Target, a DUF4258 domain-containing protein from the TACK group: MIIFTIHALERIKSRRISKDDVISCIENPDRTLKLNGMLRTVKREDNKVLVVICRKSNSDVIVITAYRSTKKRKYL

Starting antibody Fv, with heavy (H:) and light (L:) chains each numbered sequentially: VH: EVQLEESGPELVKPGASVKISCKASGYGFTEYQFNWLRQKPGQGLEWIGWVLVPLTIYNEKFKDKATLTADTSSSIVYMHLSSLTSDDNAVYFCTRREPGIGLAYWGEGTLLTVSS VL: DILMTQTPLSLPVSLGDQASISCRSSQSVVDSNGNNYLEWYLQKPGQSPTLLIYKGSNRASGVPDRFSGSGSGTDFTLKISRVEAEDLGVYYCFQGRRSPRTFGAGTKLEVK

A model of the two together, with the target as the first chain:
Amino acid sequence: MIIFTIHALERIKSRRISKDDVISCIENPDRTLKLNGMLRTVKREDNKVLVVICRKSNSDVIVITAYRSTKKRKYL
Amino acid sequence: EVQLEESGPELVKPGASVKISCKASGYGFTEYQFNWLRQKPGQGLEWIGWVLVPLTIYNEKFKDKATLTADTSSSIVYMHLSSLTSDDNAVYFCTRREPGIGLAYWGEGTLLTVSS
Amino acid sequence: DILMTQTPLSLPVSLGDQASISCRSSQSVVDSNGNNYLEWYLQKPGQSPTLLIYKGSNRASGVPDRFSGSGSGTDFTLKISRVEAEDLGVYYCFQGRRSPRTFGAGTKLEVK
């Protein structure tokens, strides 16, 4: 189950990222990486990537934050 | 060409557990999403979950039944099934998703028979 | 859950006929960025499924051009322009957009 923290909801709202975009990035990522006890998922969009930072808790995925970046090579 | 080699058929008693393996050939094991499905005799396909190391996602129906793990050094995905009953009788498939495409590579399936 | 409804469940044909299979989803299988997660699979008797169509309309590698997929959002169709013996088996539509991933119940394509 994908769970959004209050901070995650505030972050994605302010960045005009929908919950659907974040869910798609987690459910259908192009890349996943483990970073210091957290997980990073990346999904290609037109000229950018969507990056989601989350953590695994049992069978749940807790969304911490999400952002877009033009630096495709950094993330892919 | 990518090949997925599943472990052989399993015959077990009710209440037991089993661990099914899926060995992937080729490069980039951690770059690919591996899915597990089951097919009960004469029935359709059910999705169990996927692993894209280190992330795992489960069908809620199976979250207390199945545990997906991976051994990256050997390129093997495992599925552990617990508390088996005859309701778990099925062929279990592993598949590898090709990004931007779909479930392009399939194992031959592992027959699981739970009998008293 | 996204329910996938296939019709018909059984499709008897003569070889050389056109066949058409419908798949309807209870929710859109296209995300807000336009990514289409609708796929079609064929399972021949005694075999593992094989991918035929992805993104609703794209043929997978090696799939003959007599197979075509169409549709949008929640309503999808697979067509086979001239059925050959090697096309017999069970066809499944599948959505990869949301957990749980779900298949239709299948359509058995068989000779009359």
């Amino acid at each position: 189950m994908i769970i959004f923290t209050i901070h995650a909801l505030e972050r994605i709202k302010s960045r005009r990222i929908s919950k659907d975009d974040v869910i798609s990035c987690i459910e259908n990522p192009d890349r996943t990486l483990k970073l210091n006890g957290m997980l990073r998922t990346v999904k290609r969009e037109d000229n950018k990537v969507l990056v989601v930072i989350c953590r695994k808790s049992n069978s749940d995925v807790i969304v911490i934050t999400a952002y877009r970046s033009t630096k495709k090579r950094k993330y892919l | 060409e990518v090949q997925l080699e599943e472990s052989g058929p399993e015959l077990v008693k009710p209440g037991a557990s089993v661990k099914i393996s899926c060995k992937a050939s080729g490069y980039g094991f951690t770059e690919y999403q591996f899915n597990w499905l089951r097919q009960k005799p004469g029935q359709g396909l059910e999705w169990i979950g996927w692993v894209l190391v280190p992330l795992t996602i489960y069908n809620e129906k199976f979250k207390d039944k199945a545990t997906l793990t991976a051994d990256t050094s050997s390129s093997i995905v495992y599925m552990h099934l617990s508390s088996l009953t005859s309701d778990d009788n099925a062929v279990y498939f592993c598949t590898r998703r090709e990004p931007g495409i779909g479930l392009a590579y399939w194992g031959e399936g592992t027959l699981l028979t739970v009998s008293s | 859950d996204i329910l996938m409804t296939q019709t018909p469940l059984s499709l008897p044909v003569s070889l050389g006929d056109q066949a058409s299979i419908s798949c309807r989803s209870s929710q859109s299988v296209v995300d807000s960025n336009g990514n289409n997660y609708l796929e079609w699979y064929l399972q021949k008797p005694g075999q593992s499924p094989t991918l035929l169509i992805y993104k609703g309309s794209n043929r997978a590698s090696g799939v003959p051009d007599r197979f075509s997929g169409s549709g949008s959002g929640t309503d999808f169709t697979l067509k086979i322009s001239r059925v050959e013996a090697e096309d017999l088996g069970v066809y499944y539509c599948f959505q990869g957009r949301r957990s749980p991933r779900t298949f239709g119940a299948g359509t058995k394509l068989e000779v009359k």

All structures and binding effects here are computed rather than measured, and may be mistaken.

## Mutant 1

In your opinion, do H:isoleucine 57 to leucine, L:asparagine 35 to tyrosine and L:serine 99 to phenylalanine push affinity up or down?

Prediction: Down.

L:Ser99 hydrogen-bonds to the target's Glu27. Phenylalanine keeps a backbone bond but sets a nonpolar ring against this acid, possibly a poor exchange. H:Leu57 gains packing on the target's Ile26, while L:Tyr35 finds no stable partner. The starting design remains the parent.

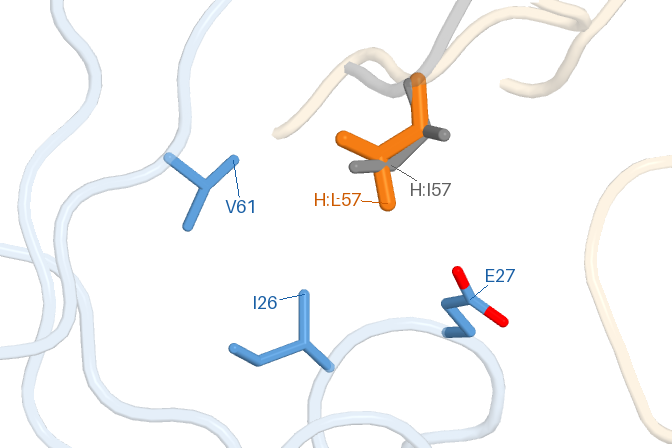
H:isoleucine 57 to leucine near the target's Ile26, Glu27 and Val61, with the old side chain gray, the new orange and target residues blue. Throughout, dashed lines are the polar contacts of just the one model drawn; only those that persist from model to model count as bonds in the text.

## Mutant 2

Is the mutant with H:tryptophan 50 to isoleucine, H:proline 54 to asparagine and L:arginine 101 to asparagine predicted to bind more strongly?

Prediction: No, it appears to bind more weakly.

The target's Glu27 loses both the H:Trp50 ring and its salt bridge with L:Arg101, which asparagine is too short and uncharged to replace. The binder shifts, and new hydrogen bonds from H:Asn54 to the target's Thr32 apparently fail to compensate.

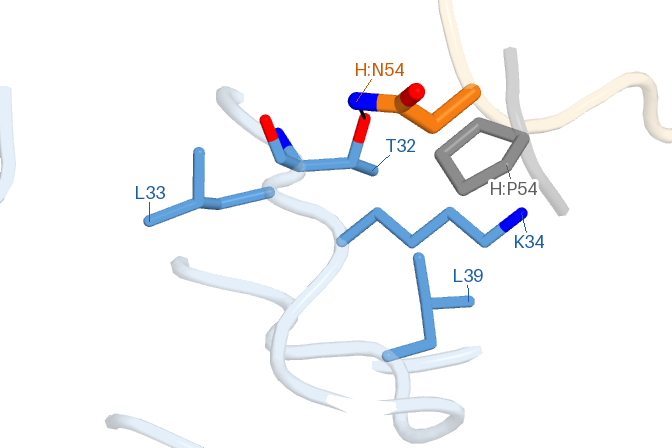
H:proline 54 to asparagine beside the target's Thr32, Lys34 and Leu39.

## Mutant 3

Consider H:isoleucine 57 to arginine, L:glycine 96 to serine and L:arginine 98 to lysine. Do they raise, lower or preserve binding?

Prediction: They raise it.

H:Ile57 only grazes the target, whereas the long, positive arginine packs against its Ile2 and forms a salt bridge with its Glu27. This plausibly drives the gain, though the pose also moves. L:Ser96 keeps the backbone bond to the target's Asn28, and L:Lys98 the salt bridge to its Asp20. This mutant becomes the parent.

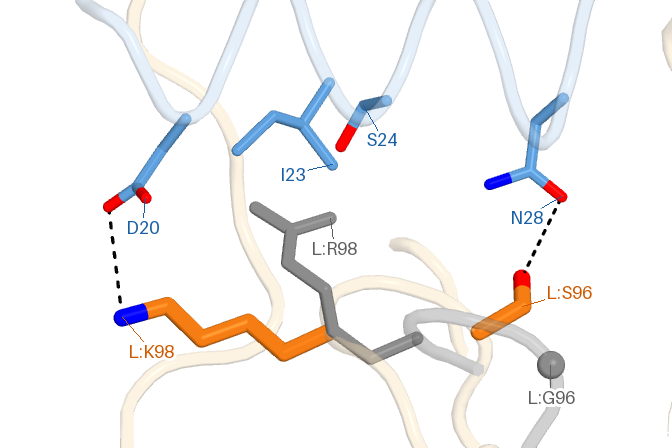
L:arginine 98 to lysine and L:glycine 96 to serine near the target's Asp20 and Asn28.

## Mutant 4

Are H:leucine 55 to phenylalanine and H:arginine 97 to glutamine deleterious to binding?

Prediction: Yes, deleterious.

H:Phe55 retains leucine's packing on the target's Leu39, Lys56 and Val61 and adds Arg55. H:Arg97 bonds to the target backbone at Asn28 and Pro29, but the shorter glutamine holds only Asn28. L:Ser96 and L:Arg101 also lose their bonds to Asn28, so a loosened grip on this loop may be the cost.

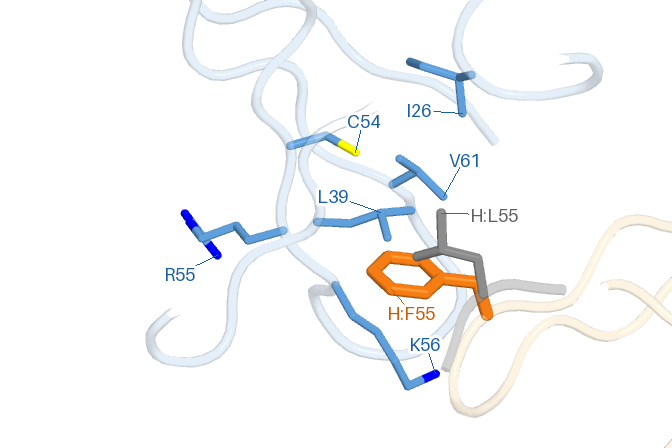
H:leucine 55 to phenylalanine among the target's Leu39, Arg55, Lys56 and Val61.

## Mutant 5

With L:asparagine 33 to glycine and L:asparagine 35 to serine, does the binder gain or lose affinity?

Prediction: Neither; affinity is about unchanged.

The smaller residues give up packing on the target's Glu45 and a glancing contact with its Arg44. Those contacts may be worth little, or a new salt bridge from L:Asp31 to the target's Lys43 may offset them. The parent stays.

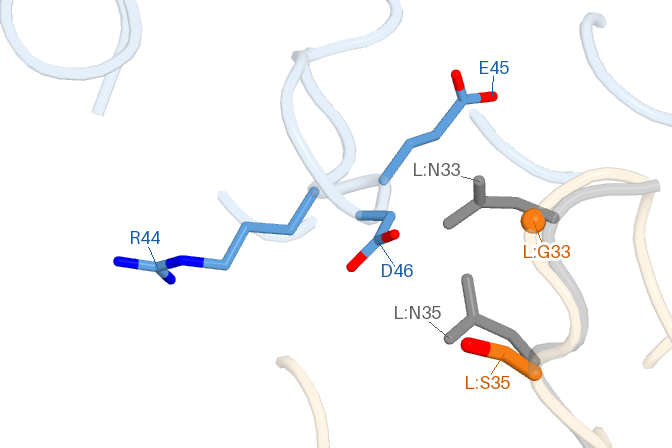
L:asparagine 33 to glycine and L:asparagine 35 to serine near the target's Arg44 and Glu45.

## Mutant 6

Which way would you expect H:arginine 97 to tyrosine and L:tyrosine 37 to leucine to move affinity?

Prediction: Down, by a lot.

In the parent, both residues press against the target's Asn28, and L:Tyr37 also lies against its Lys43. The mutant has no reliable modelled placement, so its contacts are unknown. Changing two neighbours of Asn28 together may remove an anchor.

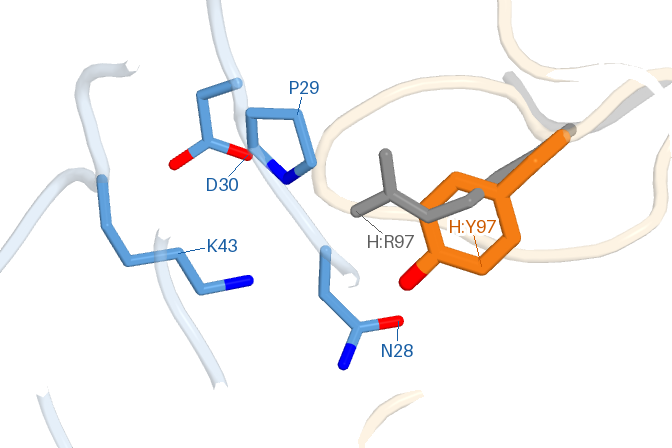
H:arginine 97 to tyrosine, overlaid on the parent's pose, near the target's Asn28, Pro29 and Asp30.

## Mutant 7

Is binding predicted to strengthen with H:glutamate 31 to histidine, H:arginine 97 to lysine and L:serine 96 to asparagine?

Prediction: No, it appears comparable.

H:Lys97 trades arginine's bonds to the target backbone for a salt bridge with Asp30, still bonding to Asn28. Unlike glutamine and tyrosine, it keeps the positive charge, which may matter here. In a shifted pose, H:His31 meets the target's Arg31 and L:Asn96 retains the backbone bond to Asn28. None is carried forward.

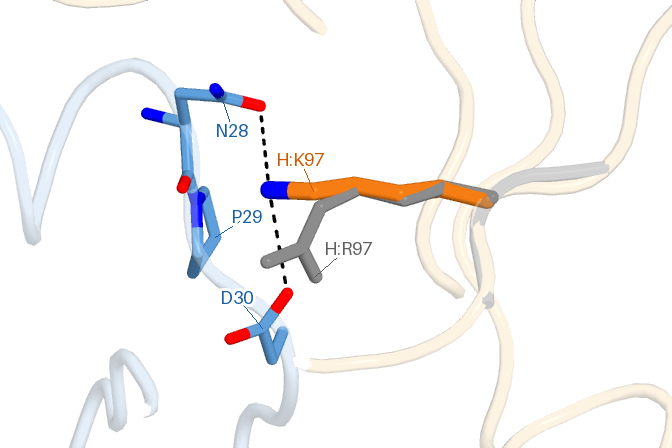
H:arginine 97 to lysine near the target's Asn28 and Asp30, with the parent overlaid on the new pose.

## Mutant 8

Consider L:tyrosine 37 to leucine with L:serine 99 to leucine. Is binding raised, lowered or preserved?

Prediction: Greatly lowered.

Again no dependable pose emerges. L:Ser99 only brushes the target's Glu27 in the parent, so suspicion falls on the substitution shared with mutant 6. Leucine lacks the reach, flat ring and hydroxyl that suit L:Tyr37 to the target's polar Asn28 and Lys43.

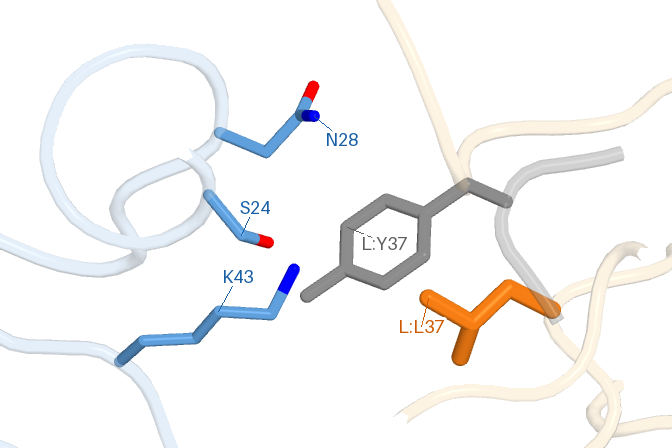
L:tyrosine 37 to leucine beside the target's Ser24, Asn28 and Lys43.

## Mutant 9

Do H:arginine 57 to methionine, L:asparagine 33 to serine and L:lysine 98 to histidine harm binding?

Prediction: Yes, severely.

H:Met57 still packs on the target's Ile2 and adds Met1, but cannot form the salt bridge with Glu27. L:His98, shorter than lysine and mostly neutral, loses the target's Asp20. These lost charge pairs probably matter more than L:Ser33, since mutant 5 tolerates glycine there.

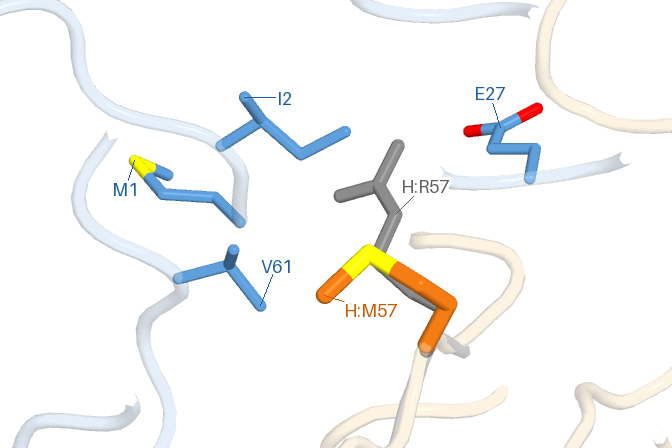
H:arginine 57 to methionine near the target's Met1, Ile2 and Glu27.

## Mutant 10

Is affinity gained or lost with H:glutamate 31 to tyrosine, L:arginine 97 to glycine and L:serine 99 to leucine?

Prediction: Neither; it stays much the same.

L:Gly97 gives up arginine's contacts with the target's Asp20 and Asp21. As the binder repositions, H:Tyr31 gains packing on the target's Lys34 and Leu39, perhaps balancing the loss. L:Leu99 makes no lasting contact, and its tolerance here further implicates the loss of L:Tyr37 in mutant 8. The parent is retained.

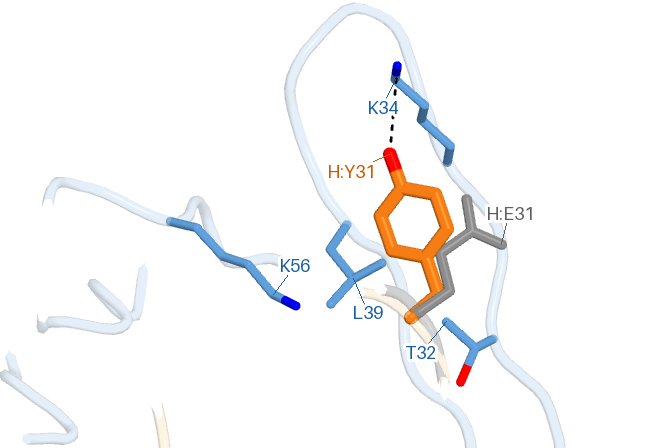
H:glutamate 31 to tyrosine near the target's Lys34 and Leu39, with the parent overlaid on the new pose.

## Mutant 11

What is your view of H:leucine 55 to asparagine, L:aspartate 31 to histidine and L:asparagine 35 to leucine: affinity up or down?

Prediction: Sharply down.

The mutant cannot be placed with confidence. L:Asp31 sits near a like charge, the target's Asp21, and L:Asn35 is peripheral, so neither looks indispensable. The likelier cause is a polar amide replacing H:Leu55 against the target's hydrophobic Leu39 and Val61.

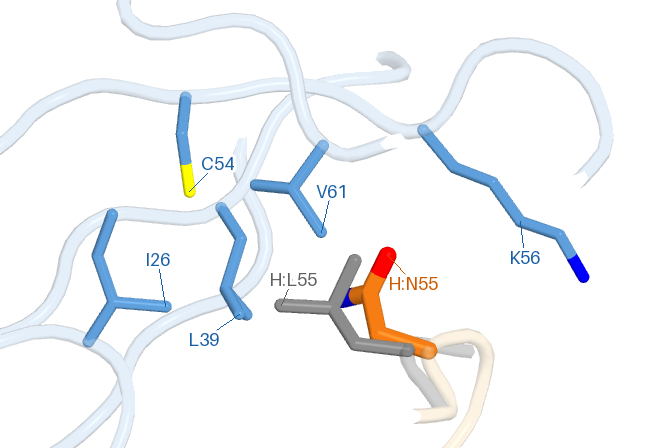
H:leucine 55 to asparagine, overlaid on the parent's pose, near the target's Leu39, Lys56 and Val61.

## Mutant 12

Is the mutant with H:glycine 100 to arginine and L:leucine 38 to phenylalanine predicted to bind more strongly?

Prediction: Yes, it appears to.

H:Gly100 offers only a backbone bond to the target's Asp30. Arginine instead lays a long side chain against Asp30 and Arg44, while H:Trp50 gains packing on the target's Ile26 and a hydrogen bond to its Glu27. Neither residue at L:38 makes steady target contact, so any effect there is presumably indirect. Both substitutions enter the parent.

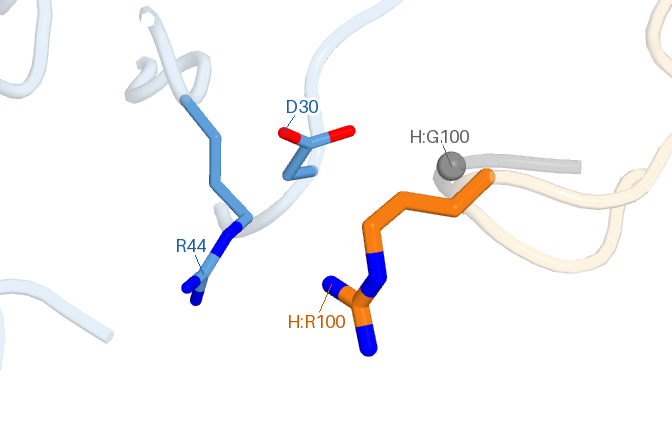
H:glycine 100 to arginine beside the target's Asp30 and Arg44.

## Mutant 13

Take H:leucine 55 to aspartate and L:serine 96 to threonine. Do they raise, lower or preserve binding?

Prediction: They lower it greatly.

H:Asp55 gains a salt bridge with the target's Lys56 but leaves its Val61, and a charge probably sits poorly against Leu39. The branched L:Thr96 loses the backbone bond to the target's Asn28 that glycine, serine and asparagine all make. The pose shifts, costing H:Trp50 its new contacts.

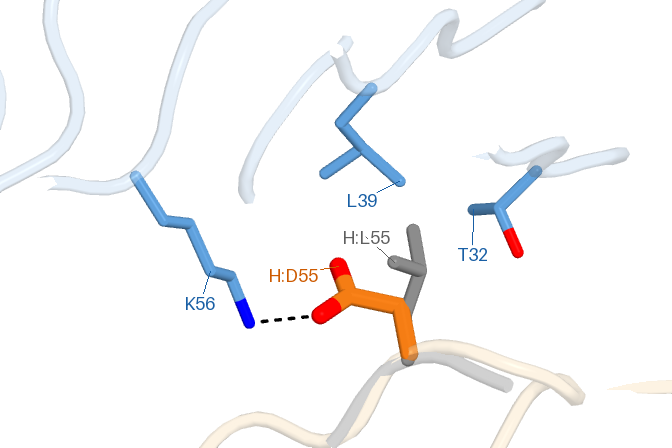
H:leucine 55 to aspartate near the target's Leu39 and Lys56, with the parent overlaid on the new pose.

## Mutant 14

Are H:threonine 30 to valine, H:leucine 52 to glutamate and H:threonine 56 to isoleucine deleterious to binding?

Prediction: Yes, strongly deleterious.

The threonines hardly reach the target, and their replacements find no steady contact. H:Glu52 hydrogen-bonds to the target's Thr32 but abandons leucine's packing on Leu39, and H:Trp50 slips off the target's Ile26. Exchanging nonpolar packing for a partly buried charge may explain the drop.

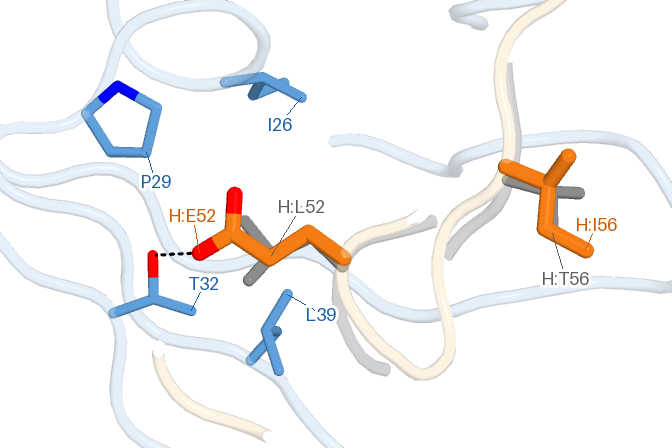
H:leucine 52 to glutamate and H:threonine 56 to isoleucine near the target's Ile26, Thr32 and Leu39.

## Mutant 15

Does the mutant with H:leucine 55 to glutamate and H:arginine 57 to asparagine gain or lose affinity?

Prediction: It loses a great deal.

Like aspartate, H:Glu55 pairs with the target's Lys56 but loses Val61. H:Asn57 gives up both the packing on the target's Ile2 and the salt bridge to its Glu27, and the binder shifts. Either substitution could be responsible, and the parent stands.

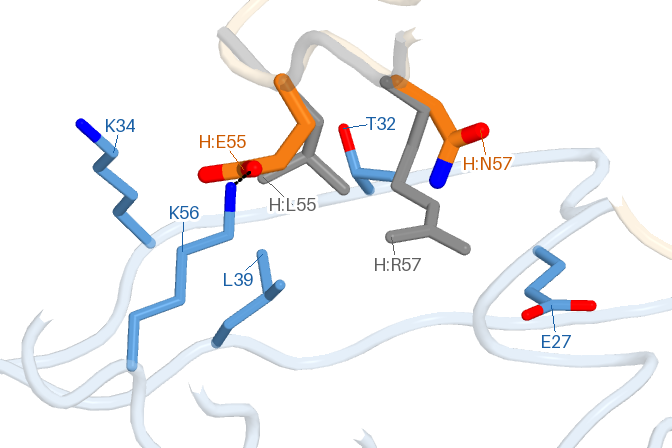
H:leucine 55 to glutamate and H:arginine 57 to asparagine near the target's Glu27, Leu39 and Lys56, with the parent overlaid on the new pose.

## What the target favors

Mutant 12 is the best design, predicted to bind far better than the start. It carries H:Arg57, H:Arg100, L:Phe38, L:Ser96 and L:Lys98.

Final sequence: VH: EVQLEESGPELVKPGASVKISCKASGYGFTEYQFNWLRQKPGQGLEWIGWVLVPLTRYNEKFKDKATLTADTSSSIVYMHLSSLTSDDNAVYFCTRREPRIGLAYWGEGTLLTVSS VL: DILMTQTPLSLPVSLGDQASISCRSSQSVVDSNGNNYFEWYLQKPGQSPTLLIYKGSNRASGVPDRFSGSGSGTDFTLKISRVEAEDLGVYYCFQSRKSPRTFGAGTKLEVK

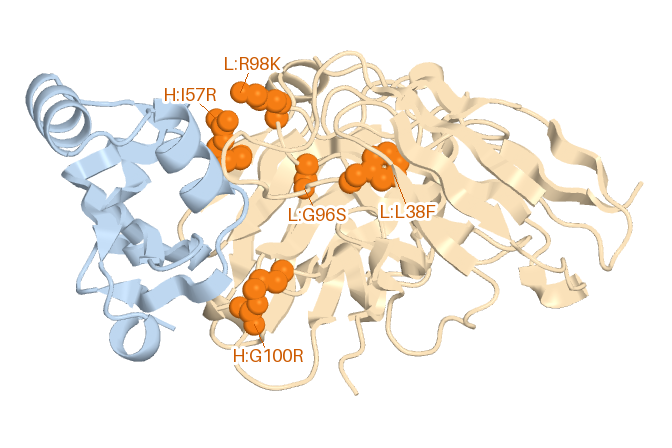
The final complex, with the target pale blue, the binder pale orange and side chains changed from the start as orange spheres.

Substitutions always come in groups, so individual roles are inferred. The predictions favor long, positive side chains facing the target's acids: H:Arg57 and L:Arg101 at Glu27, lysine or arginine at L:98 for Asp20, and H:Arg100 against Asp30. They favor surrounding the target's Asn28 with L:Tyr37, arginine or lysine at H:97, and a backbone bond from L:96. They also favor nonpolar packing, with H:Trp50 on the target's Ile26 and Glu27, H:Leu52 on Leu39, and H:Leu55 on Leu39 and Val61.

The predictions argue against polar or acidic residues at H:55, an acid at H:52, leucine at L:37, threonine at L:96 and stripping positive charge from around Glu27. A new salt bridge is no guarantee of a predicted gain when it displaces good hydrophobic packing.